Student: The target is Mini-ribonuclease 3 from Lachnospiraceae: MEKSIGLDSVSDLNLADQITKEFFDMMTGKDTAAWKEKMPPSQMSPLTLAFMGDCIFDLVVRTIVVESGNAPVNKLHNRAAHYVKAPSQMVMLNLIKDEFTEEEMAVYKRGRNAKSYTSAKNASIIEYRVATGFEALIGYLYLNRQFGRALYLLHLGIERFDQIEK

The starting minibinder is: NKEIRKLRRKYKRQYYRKKASKEYLVETLDELPDKEERIAWIKELKAEMKILKKIIKELEKLLNQ

Structure prediction before any mutation:
């Protein structure tokens, strides 16, 4: 029987989840005594979740920017900054939030509504709050071993963001 | 036409950025946002109204040519 191995997006995302699960096992050790009790991501502070989501967002964007072509590092930095800055994250969030599950929407809103110390004079508080919510969602999905879902949403956001700039 | 494409991209960025901000405003009215957030909204809306009033005046001048 002929099997089509052209990997579809669903297969790629399930593989990402499995690899991520093994990655976490390696970091925590397979010794169950090392991390026996973990706070579930649903109980973590949304600011802690956004702390992780900031890193994951940046990792994905930098990967895309580097893989798009060779360039001096200052140009790579500027290209990455275009996607990761708060106004861009707010636009991306708005373009993809119709794809959120109820659980994902709740995590986003927790992060969006989290209190932060920012001067209104330094930046748009709206942009900071929406971006924090987006990063909280991404961090939640990563820590909850749903990295495939996080990658799907980030890819969709970047793709739609690029399309509206055409 | 490289420069026109750059201007179009800038316009689209501003348009979608403002659209996303307005969606946030609508979504949070029912959630009783904190005082600092309401102050930020008022500032943003007032700044936008100032620009729109200027544009409207210019368009009205063109109609009366």
């Amino acid at each position: 029987m002929e099997k089509s191995i052209g990997l579809d997006s669903v297969s790629d995302l399930n593989l990402a989840d499995q690899i991520t699960k093994e990655f976490f096992d390696m970091m925590t050790g397979k010794d169950t005594a090392a991390w026996k009790e973990k706070m579930p991501p649903s109980q973590m502070s949304p600011l802690t979740l956004a702390f992780m989501g900031d890193c994951i967002f940046d990792l994905v964007v930098r990967t895309i920017v580097v893989e798009s072509g060779n360039a001096p590092v200052n140009k790579l930095h500027n290209r990455a900054a275009h996607y990761v800055k708060a106004p861009s994250q707010m636009v991306m969030l708005n373009l993809i939030k119709d794809e959120f599950t109820e659980e994902e929407m709740a995590v986003y809103k927790r992060g969006r509504n989290a209190k932060s110390y920012t001067s209104a004079k330094n930046a748009s508080i709206i942009e900071y709050r929406v971006a924090t919510g987006f990063e909280a969602l991404i961090g939640y999905l990563y820590l909850n071993r749903q990295f495939g879902r996080a990658l799907y949403l980030l890819h969709l956001g970047i793709e739609r963001f690029d399309q509206i700039e055409k | 036409n490289k420069e026109i494409r750059k201007l179009r991209r800038k316009y689209k960025r501003q348009y979608y950025r403002k659209k996303a901000s307005k969606e946030y405003l609508v979504e949070t009215l029912d959630e009783l946002p904190d005082k600092e957030e309401r102050i930020a909204w008022i500032k943003e809306l007032k700044a936008e109204m100032k620009i729109l009033k200027k544009i409207i005046k210019e368009l009205e001048k063109l109609l009366n040519q």

Tutor: All structures and binding effects here are computed predictions, not measurements.

Student: What about mutating the binder's Arg17 to Ser and Ala20 to Val, in helix 1?

Tutor: The starting design, our baseline, has no reliable placement, so neither has known contacts. The candidate is predicted to bind worse and is equally unsettled, leaving the cause unclear.

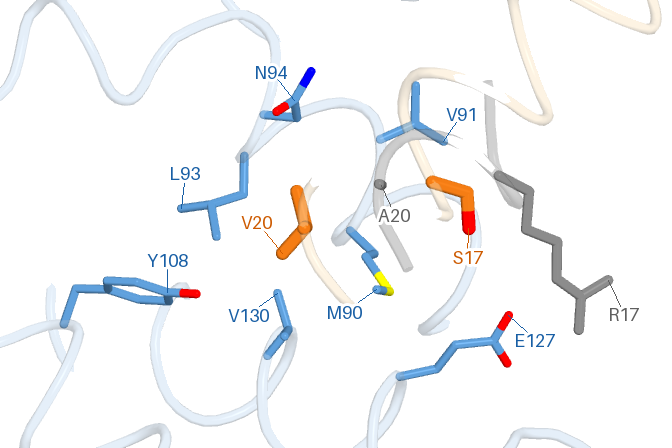
Arg17 to Ser and Ala20 to Val near target Met90, Asn94 and Glu127, with old side chains gray, new ones orange and target residues blue. Each close-up shows one of several predicted models, with close polar atoms joined by dashes; some don't hold up in repeat predictions, and the text doesn't count them.

Student: Tyr16 to Arg and Glu31 to Leu, with Glu36 to Asp in helix 2?

Tutor: The calculation disfavors this too, again without a trustworthy pose to explain why.

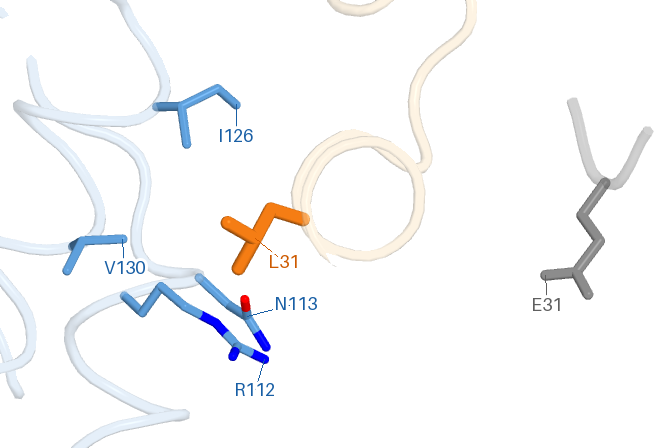
Glu31 to Leu near target Arg112 and Asn113, with the old binder overlaid on the new pose.

Student: Tyr16 to Val with Ala20 to Tyr?

Tutor: Predicted binding is worse, and the placement stays uncertain.

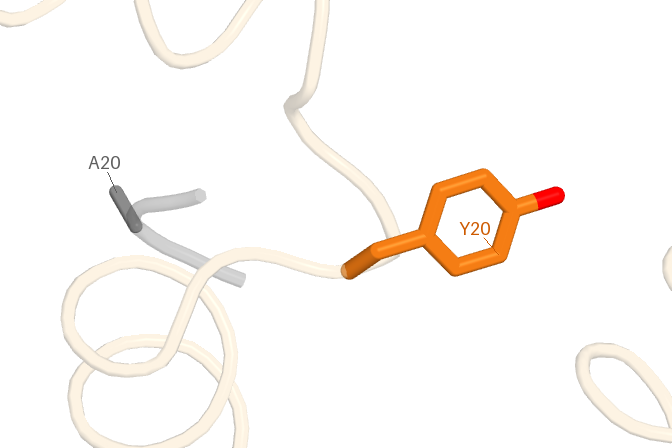
Ala20 to Tyr, with the old binder overlaid on the new pose and no target residue close enough to draw.

Student: Tyr24 to Ile in helix 1, with Glu58 to Ala in helix 2?

Tutor: The modelled interface improves, and this becomes the baseline. A defined pose appears, with Ile24 against the target's Met90, Asn94 and Val130, while Ala58 makes no lasting contact. A compact hydrophobic side chain plausibly suits that largely greasy patch, though neither mutation is tested alone.

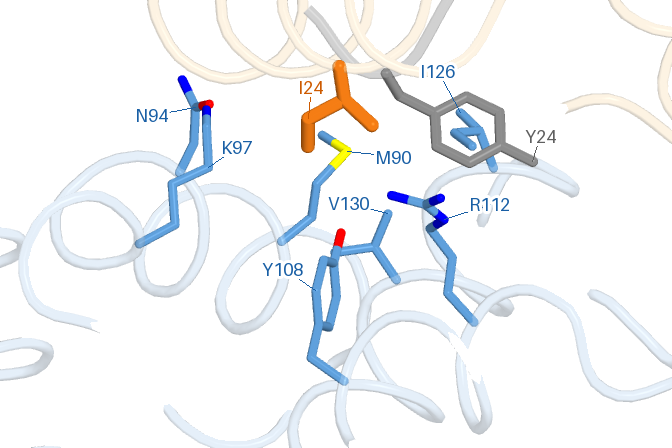
Tyr24 to Ile near target Met90, Asn94 and Val130.

Student: Ser21 touches the target's Met90, and Glu31 forms salt bridges with its Lys109 and Arg112. What about Ser21 to Gly and Glu31 to Asp?

Tutor: That is predicted to bind far worse, with no dependable pose. Glycine may loosen the helix, and the shorter aspartate may not reach those positive charges.

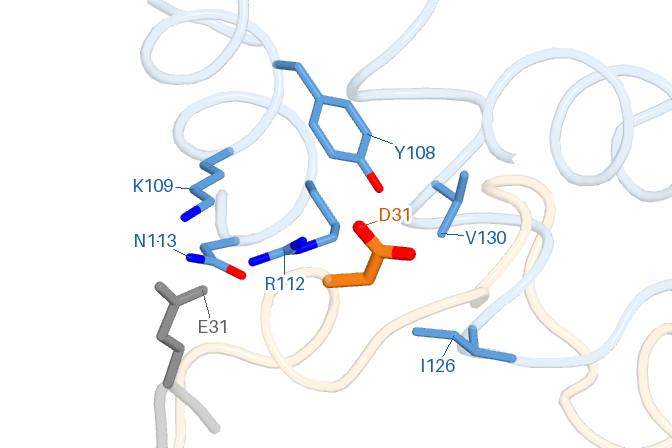
Glu31 to Asp near target Lys109 and Arg112, overlaid on the earlier pose.

Student: Tyr16 rests on the target's Ile164, and the loop residue Asp34 pairs with its Arg129. Tyr16 to Leu and Asp34 to Glu?

Tutor: Predicted binding is about the same, so the baseline stays. Leu16 covers the target's Ile164 and Glu165, while Glu34 loses the salt bridge. Position 16 apparently can do without a ring.

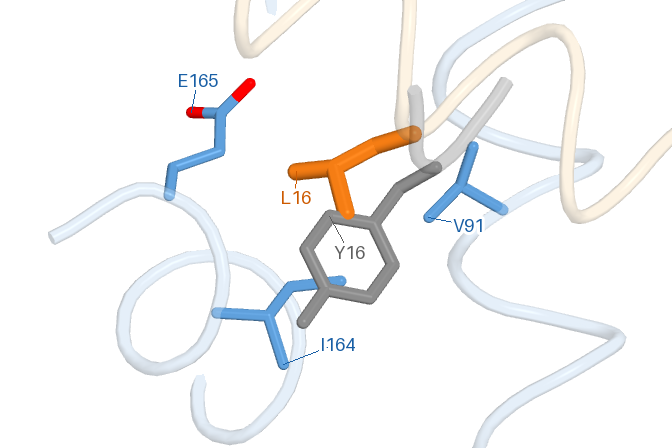
Tyr16 to Leu near target Ile164 and Glu165.

Student: Ala20 lies against the target's Met90, Val91 and Asn94, next to Ile24's patch. Ala20 to Met and Ile24 to Asn?

Tutor: The modelled interface holds about level, and neither is kept. Met20 trades the target's Met90 for Leu95; Asn24 hydrogen-bonds to its Asn94 and touches Ile126 and Val130. These gains may offset losses, including Glu31's bridge to target Lys109.

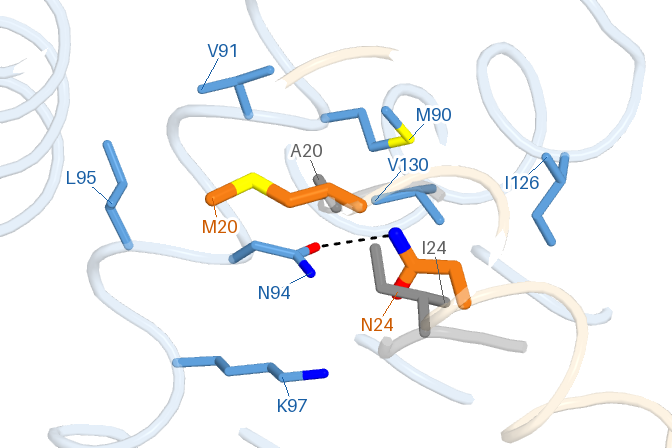
Ala20 to Met and Ile24 to Asn near target Asn94, Leu95 and Val130.

Student: Arg17 touches the target's Pro87 and pairs with its Glu127. Suppose we combine Arg17 to Ser, Tyr16 to Phe and Ile24 to Thr?

Tutor: The calculation strongly disfavors that, and the pose becomes uncertain. Losing the salt bridge and some hydrophobic surface at 24 could both contribute.

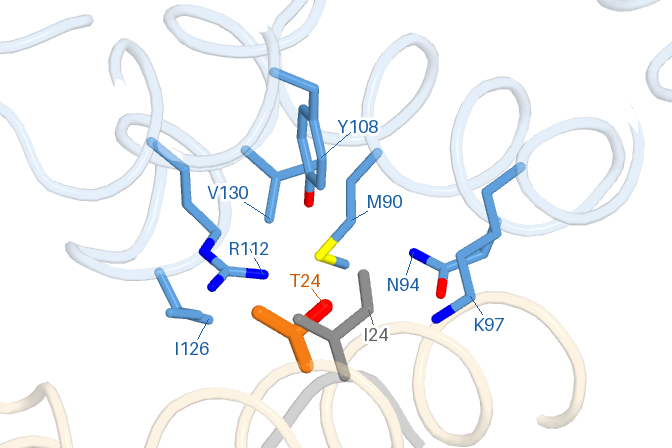
Ile24 to Thr near target Met90, Asn94 and Val130.

Student: Ile24 to Trp on the Met90 patch of the target, with Glu31 to Tyr beside its Lys109 and Arg112?

Tutor: The modelled interface deteriorates sharply, leaving no reliable placement. Tryptophan may be too bulky, and tyrosine cannot supply the negative charge.

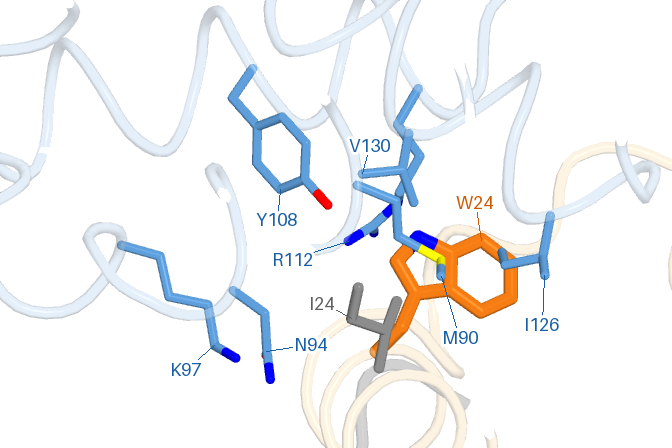
Ile24 to Trp near target Met90 and Val130, overlaid on the earlier pose.

Student: Tyr16 to Phe and Ser21 to Gln, which face the target's Ile164 and Met90 respectively?

Tutor: This candidate is predicted to bind far better and becomes the baseline. The binder shifts. Phe16 stays on the target's Ile164, while Gln21 spans its Met90, Ile126 and Glu127, hydrogen-bonding to the last. Leu25 also reaches target Ile126. Glutamine's length probably helps fill the gap, although Phe16 may share the credit.

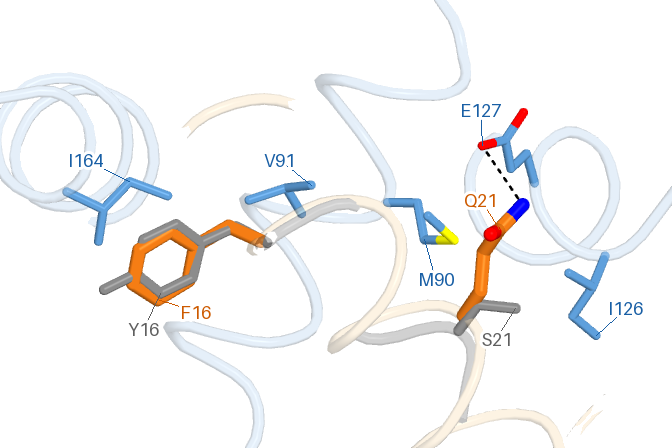
Tyr16 to Phe and Ser21 to Gln near target Met90, Ile126, Glu127 and Ile164.

Student: Lys12 hydrogen-bonds to the backbone of target Lys166, and Arg13 pairs with target Glu165. Lys12 to Trp and Arg13 to Asp?

Tutor: Predicted binding is much worse. Trp12 leans on the target's Ile164 and Glu165, but Asp13 only grazes Ile164. Both polar links are gone, and an acid near Glu165 is probably repelled.

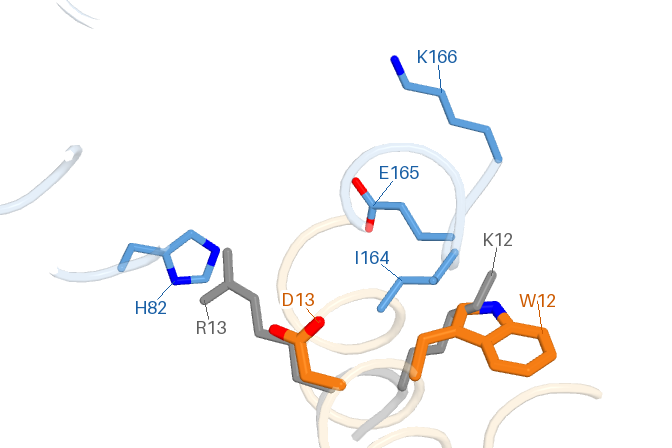
Lys12 to Trp and Arg13 to Asp near target Ile164, Glu165 and Lys166.

Student: Arg17 and Gln21 both engage the target's Glu127, and Glu23 hydrogen-bonds to its Asn94. Arg17 to Asn, Gln21 to Gly and Glu23 to Ser?

Tutor: These are heavily disfavored by the calculation, and no clear pose survives. Shortening them all likely strips the helix of its central polar anchors.

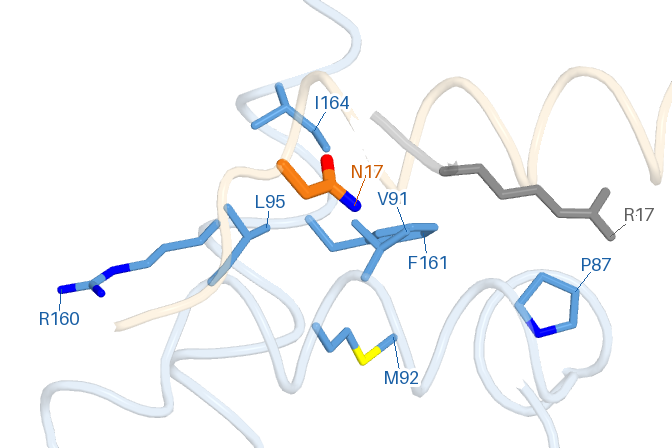
Arg17 to Asn near target Pro87 and Val91, overlaid on the earlier pose.

Student: Gln21 and Ile24 share the target's Met90 and Ile126. Gln21 to Ala and Ile24 to Val?

Tutor: The modelled interface deteriorates greatly. In a shifted pose, Ala21 keeps only the target's Met90, and Val24 only its Ile126 and Val130. The smaller pair seems to underfill the patch.

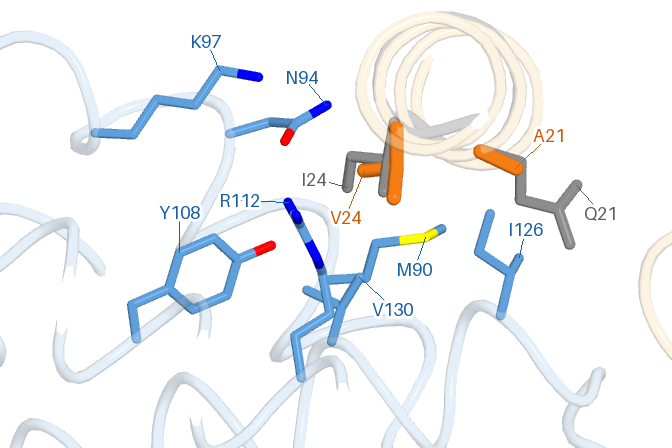
Gln21 to Ala and Ile24 to Val near target Met90, Ile126 and Val130.

Student: Phe16 to Gln over the target's Ile164, with Glu23 to Asp at its Asn94?

Tutor: This is predicted to bind worse. Both keep their partners, so the contacts explain little, though polar glutamine may cover isoleucine less well.

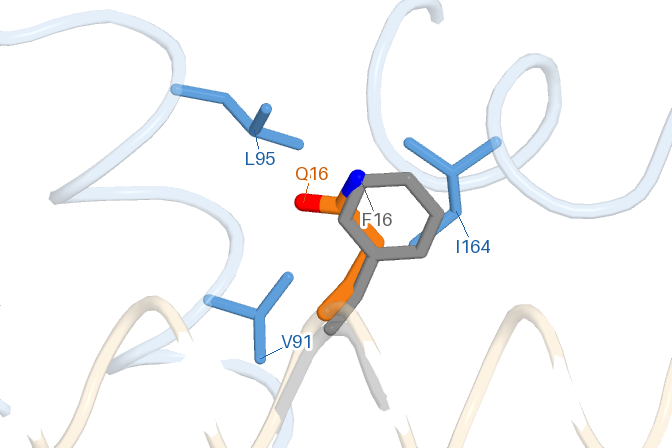
Phe16 to Gln near target Val91, Leu95 and Ile164.

Student: Ala20 sits on the target's Met90, Val91 and Asn94, and Leu32 in the loop touches its Asn113 and Arg129. Ala20 to Ser and Leu32 to Met?

Tutor: The calculation goes strongly against it. The pose moves, Ser20 hydrogen-bonds to target Asn94 but leaves Met90, and Met32 finds no stable partner. The new bond apparently cannot repay the lost packing.

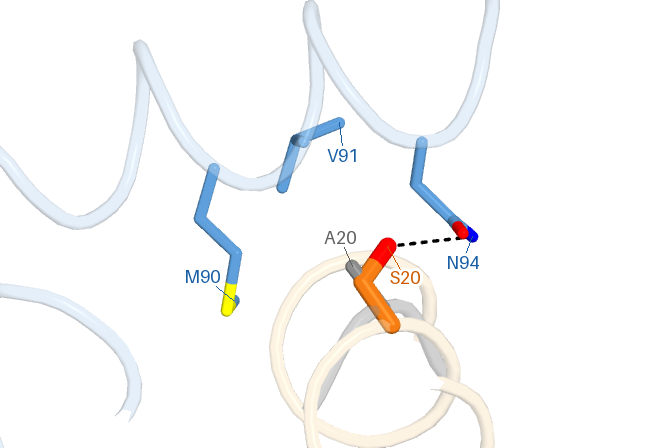
Ala20 to Ser near target Met90, Val91 and Asn94.

Student: Arg13 and Arg17 pair with the target's Glu165 and Glu127, while Asp34 brushes its Ser119 and Ala120. Arg13 to His, Arg17 to Trp and Asp34 to Thr?

Tutor: That candidate is predicted to bind far worse and cannot be placed reliably. Neither ring offers arginine's flexible reach and steady positive charge, which is the likely trouble.

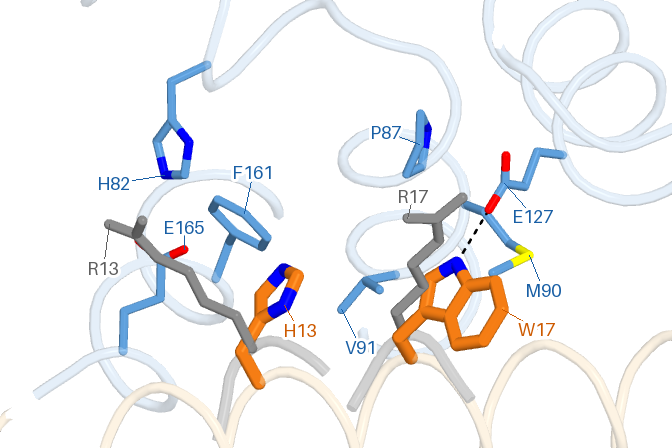
Arg13 to His and Arg17 to Trp near target Glu127 and Glu165.

Student: Trp41 in helix 2 touches the target's Ala123. Trp41 to Phe, with Glu23 to Asn at target Asn94?

Tutor: The modelled interface deteriorates substantially. Asn23 keeps the hydrogen bond, but Phe41 moves to target Ile126, and Gln21 loses target Glu127 as the binder shifts. The rearrangement or the lost charge at 23 may be responsible.

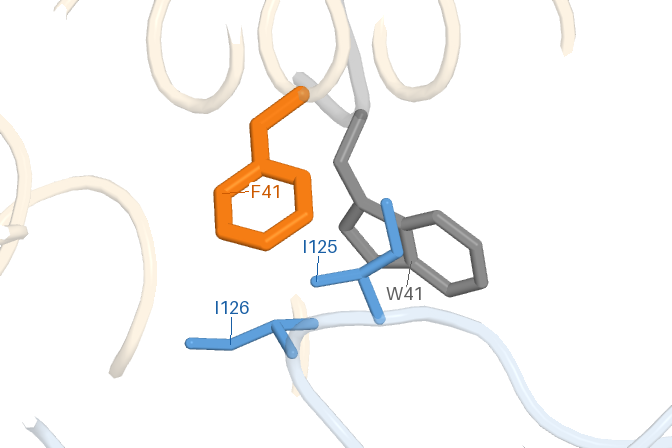
Trp41 to Phe near target Ile125 and Ile126, with the old binder overlaid on the new pose.

Student: Ala20 to Val against the target's Met90, Val91 and Asn94, with the lightly engaged Asp34 to Ala?

Tutor: It is disfavored by the calculation. Val20 keeps the same neighbors and Ala34 has no steady contact, while Arg9 and Lys12 lose their hold on target Glu165 and Lys166. Branched valine may nudge the helix.

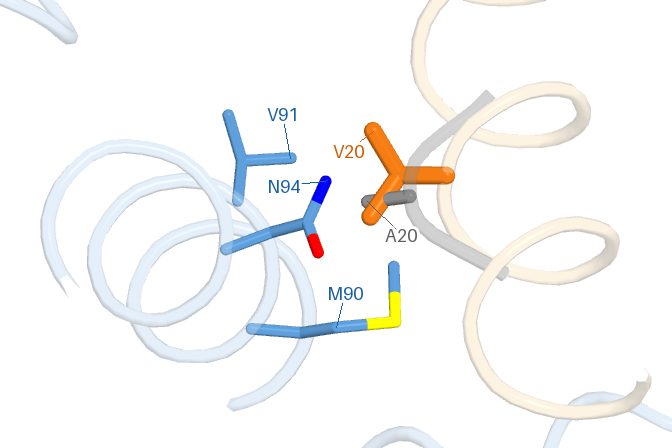
Ala20 to Val near target Met90, Val91 and Asn94.

Student: Arg38 has no steady partner, Glu23 bonds to target Asn94, and Trp41 touches target Ala123. Glu23 to Asp, Arg38 to Thr and Trp41 to Asp?

Tutor: This is predicted to bind better, and all are kept. Asp23 retains its bond and packs against target Asn94. Thr38 hydrogen-bonds to the target's Asn122, and Asp41 forms a salt bridge with its Lys121. These links plausibly anchor helix 2, outweighing Gln21's lost bond to target Glu127, but no mutation is isolated.

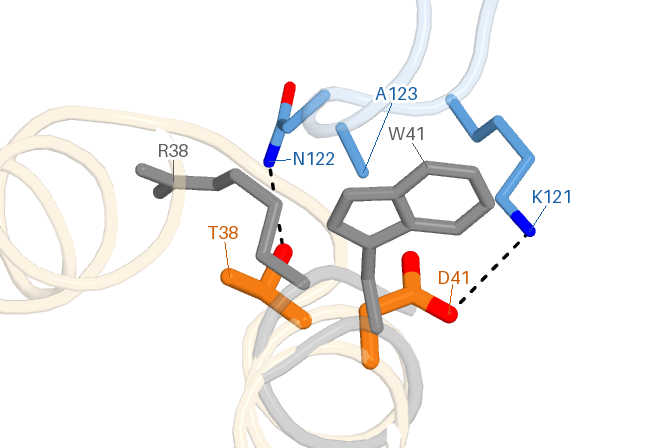
Arg38 to Thr and Trp41 to Asp near target Lys121, Asn122 and Ala123.

Student: Which design is best overall?

Tutor: That last candidate, predicted to bind far better than the start, with a confidently modelled interface. It carries Phe16, Gln21, Asp23, Ile24, Thr38, Asp41 and Ala58.

Its sequence is: NKEIRKLRRKYKRQYFRKKAQKDILVETLDELPDKEETIADIKELKAEMKILKKIIKALEKLLNQ

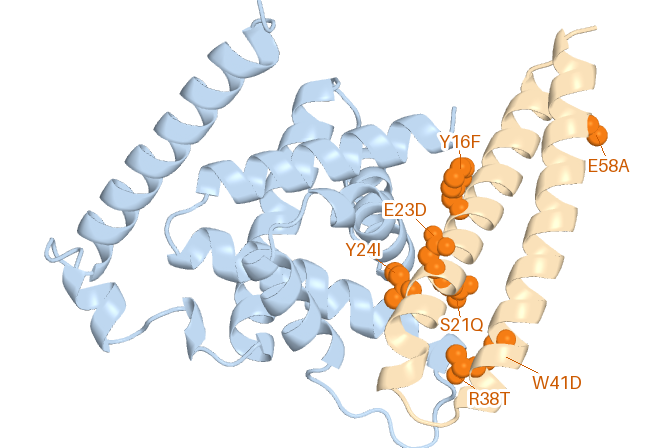
The final complex, with the target pale blue, the binder pale orange and side chains that differ from the start as orange spheres.

Student: So what does this target want from a binder?

Tutor: The predictions favor a helix that covers the target's Met90, Val91, Ile126 and Val130 with small Ala20, long Gln21, and hydrophobic Ile24 and Leu25, while Phe16 covers its Ile164. Complementary polar groups surround this core. The binder's Lys12 meets the target's terminal backbone, Arg13 and Arg17 meet its Glu165 and Glu127, and acids at 23, 27 and 31 meet its Asn94, Lys97 and Arg112. On helix 2, short polar residues at 38 and 41 suit the target's Asn122 and Lys121.

Because the mutations come in groups, the cautions are inferences. The predictions argue against replacing Arg13, Arg17 or Glu31, against glycine or alanine at 21, aromatic bulk at 24, and valine, serine or tyrosine at 20.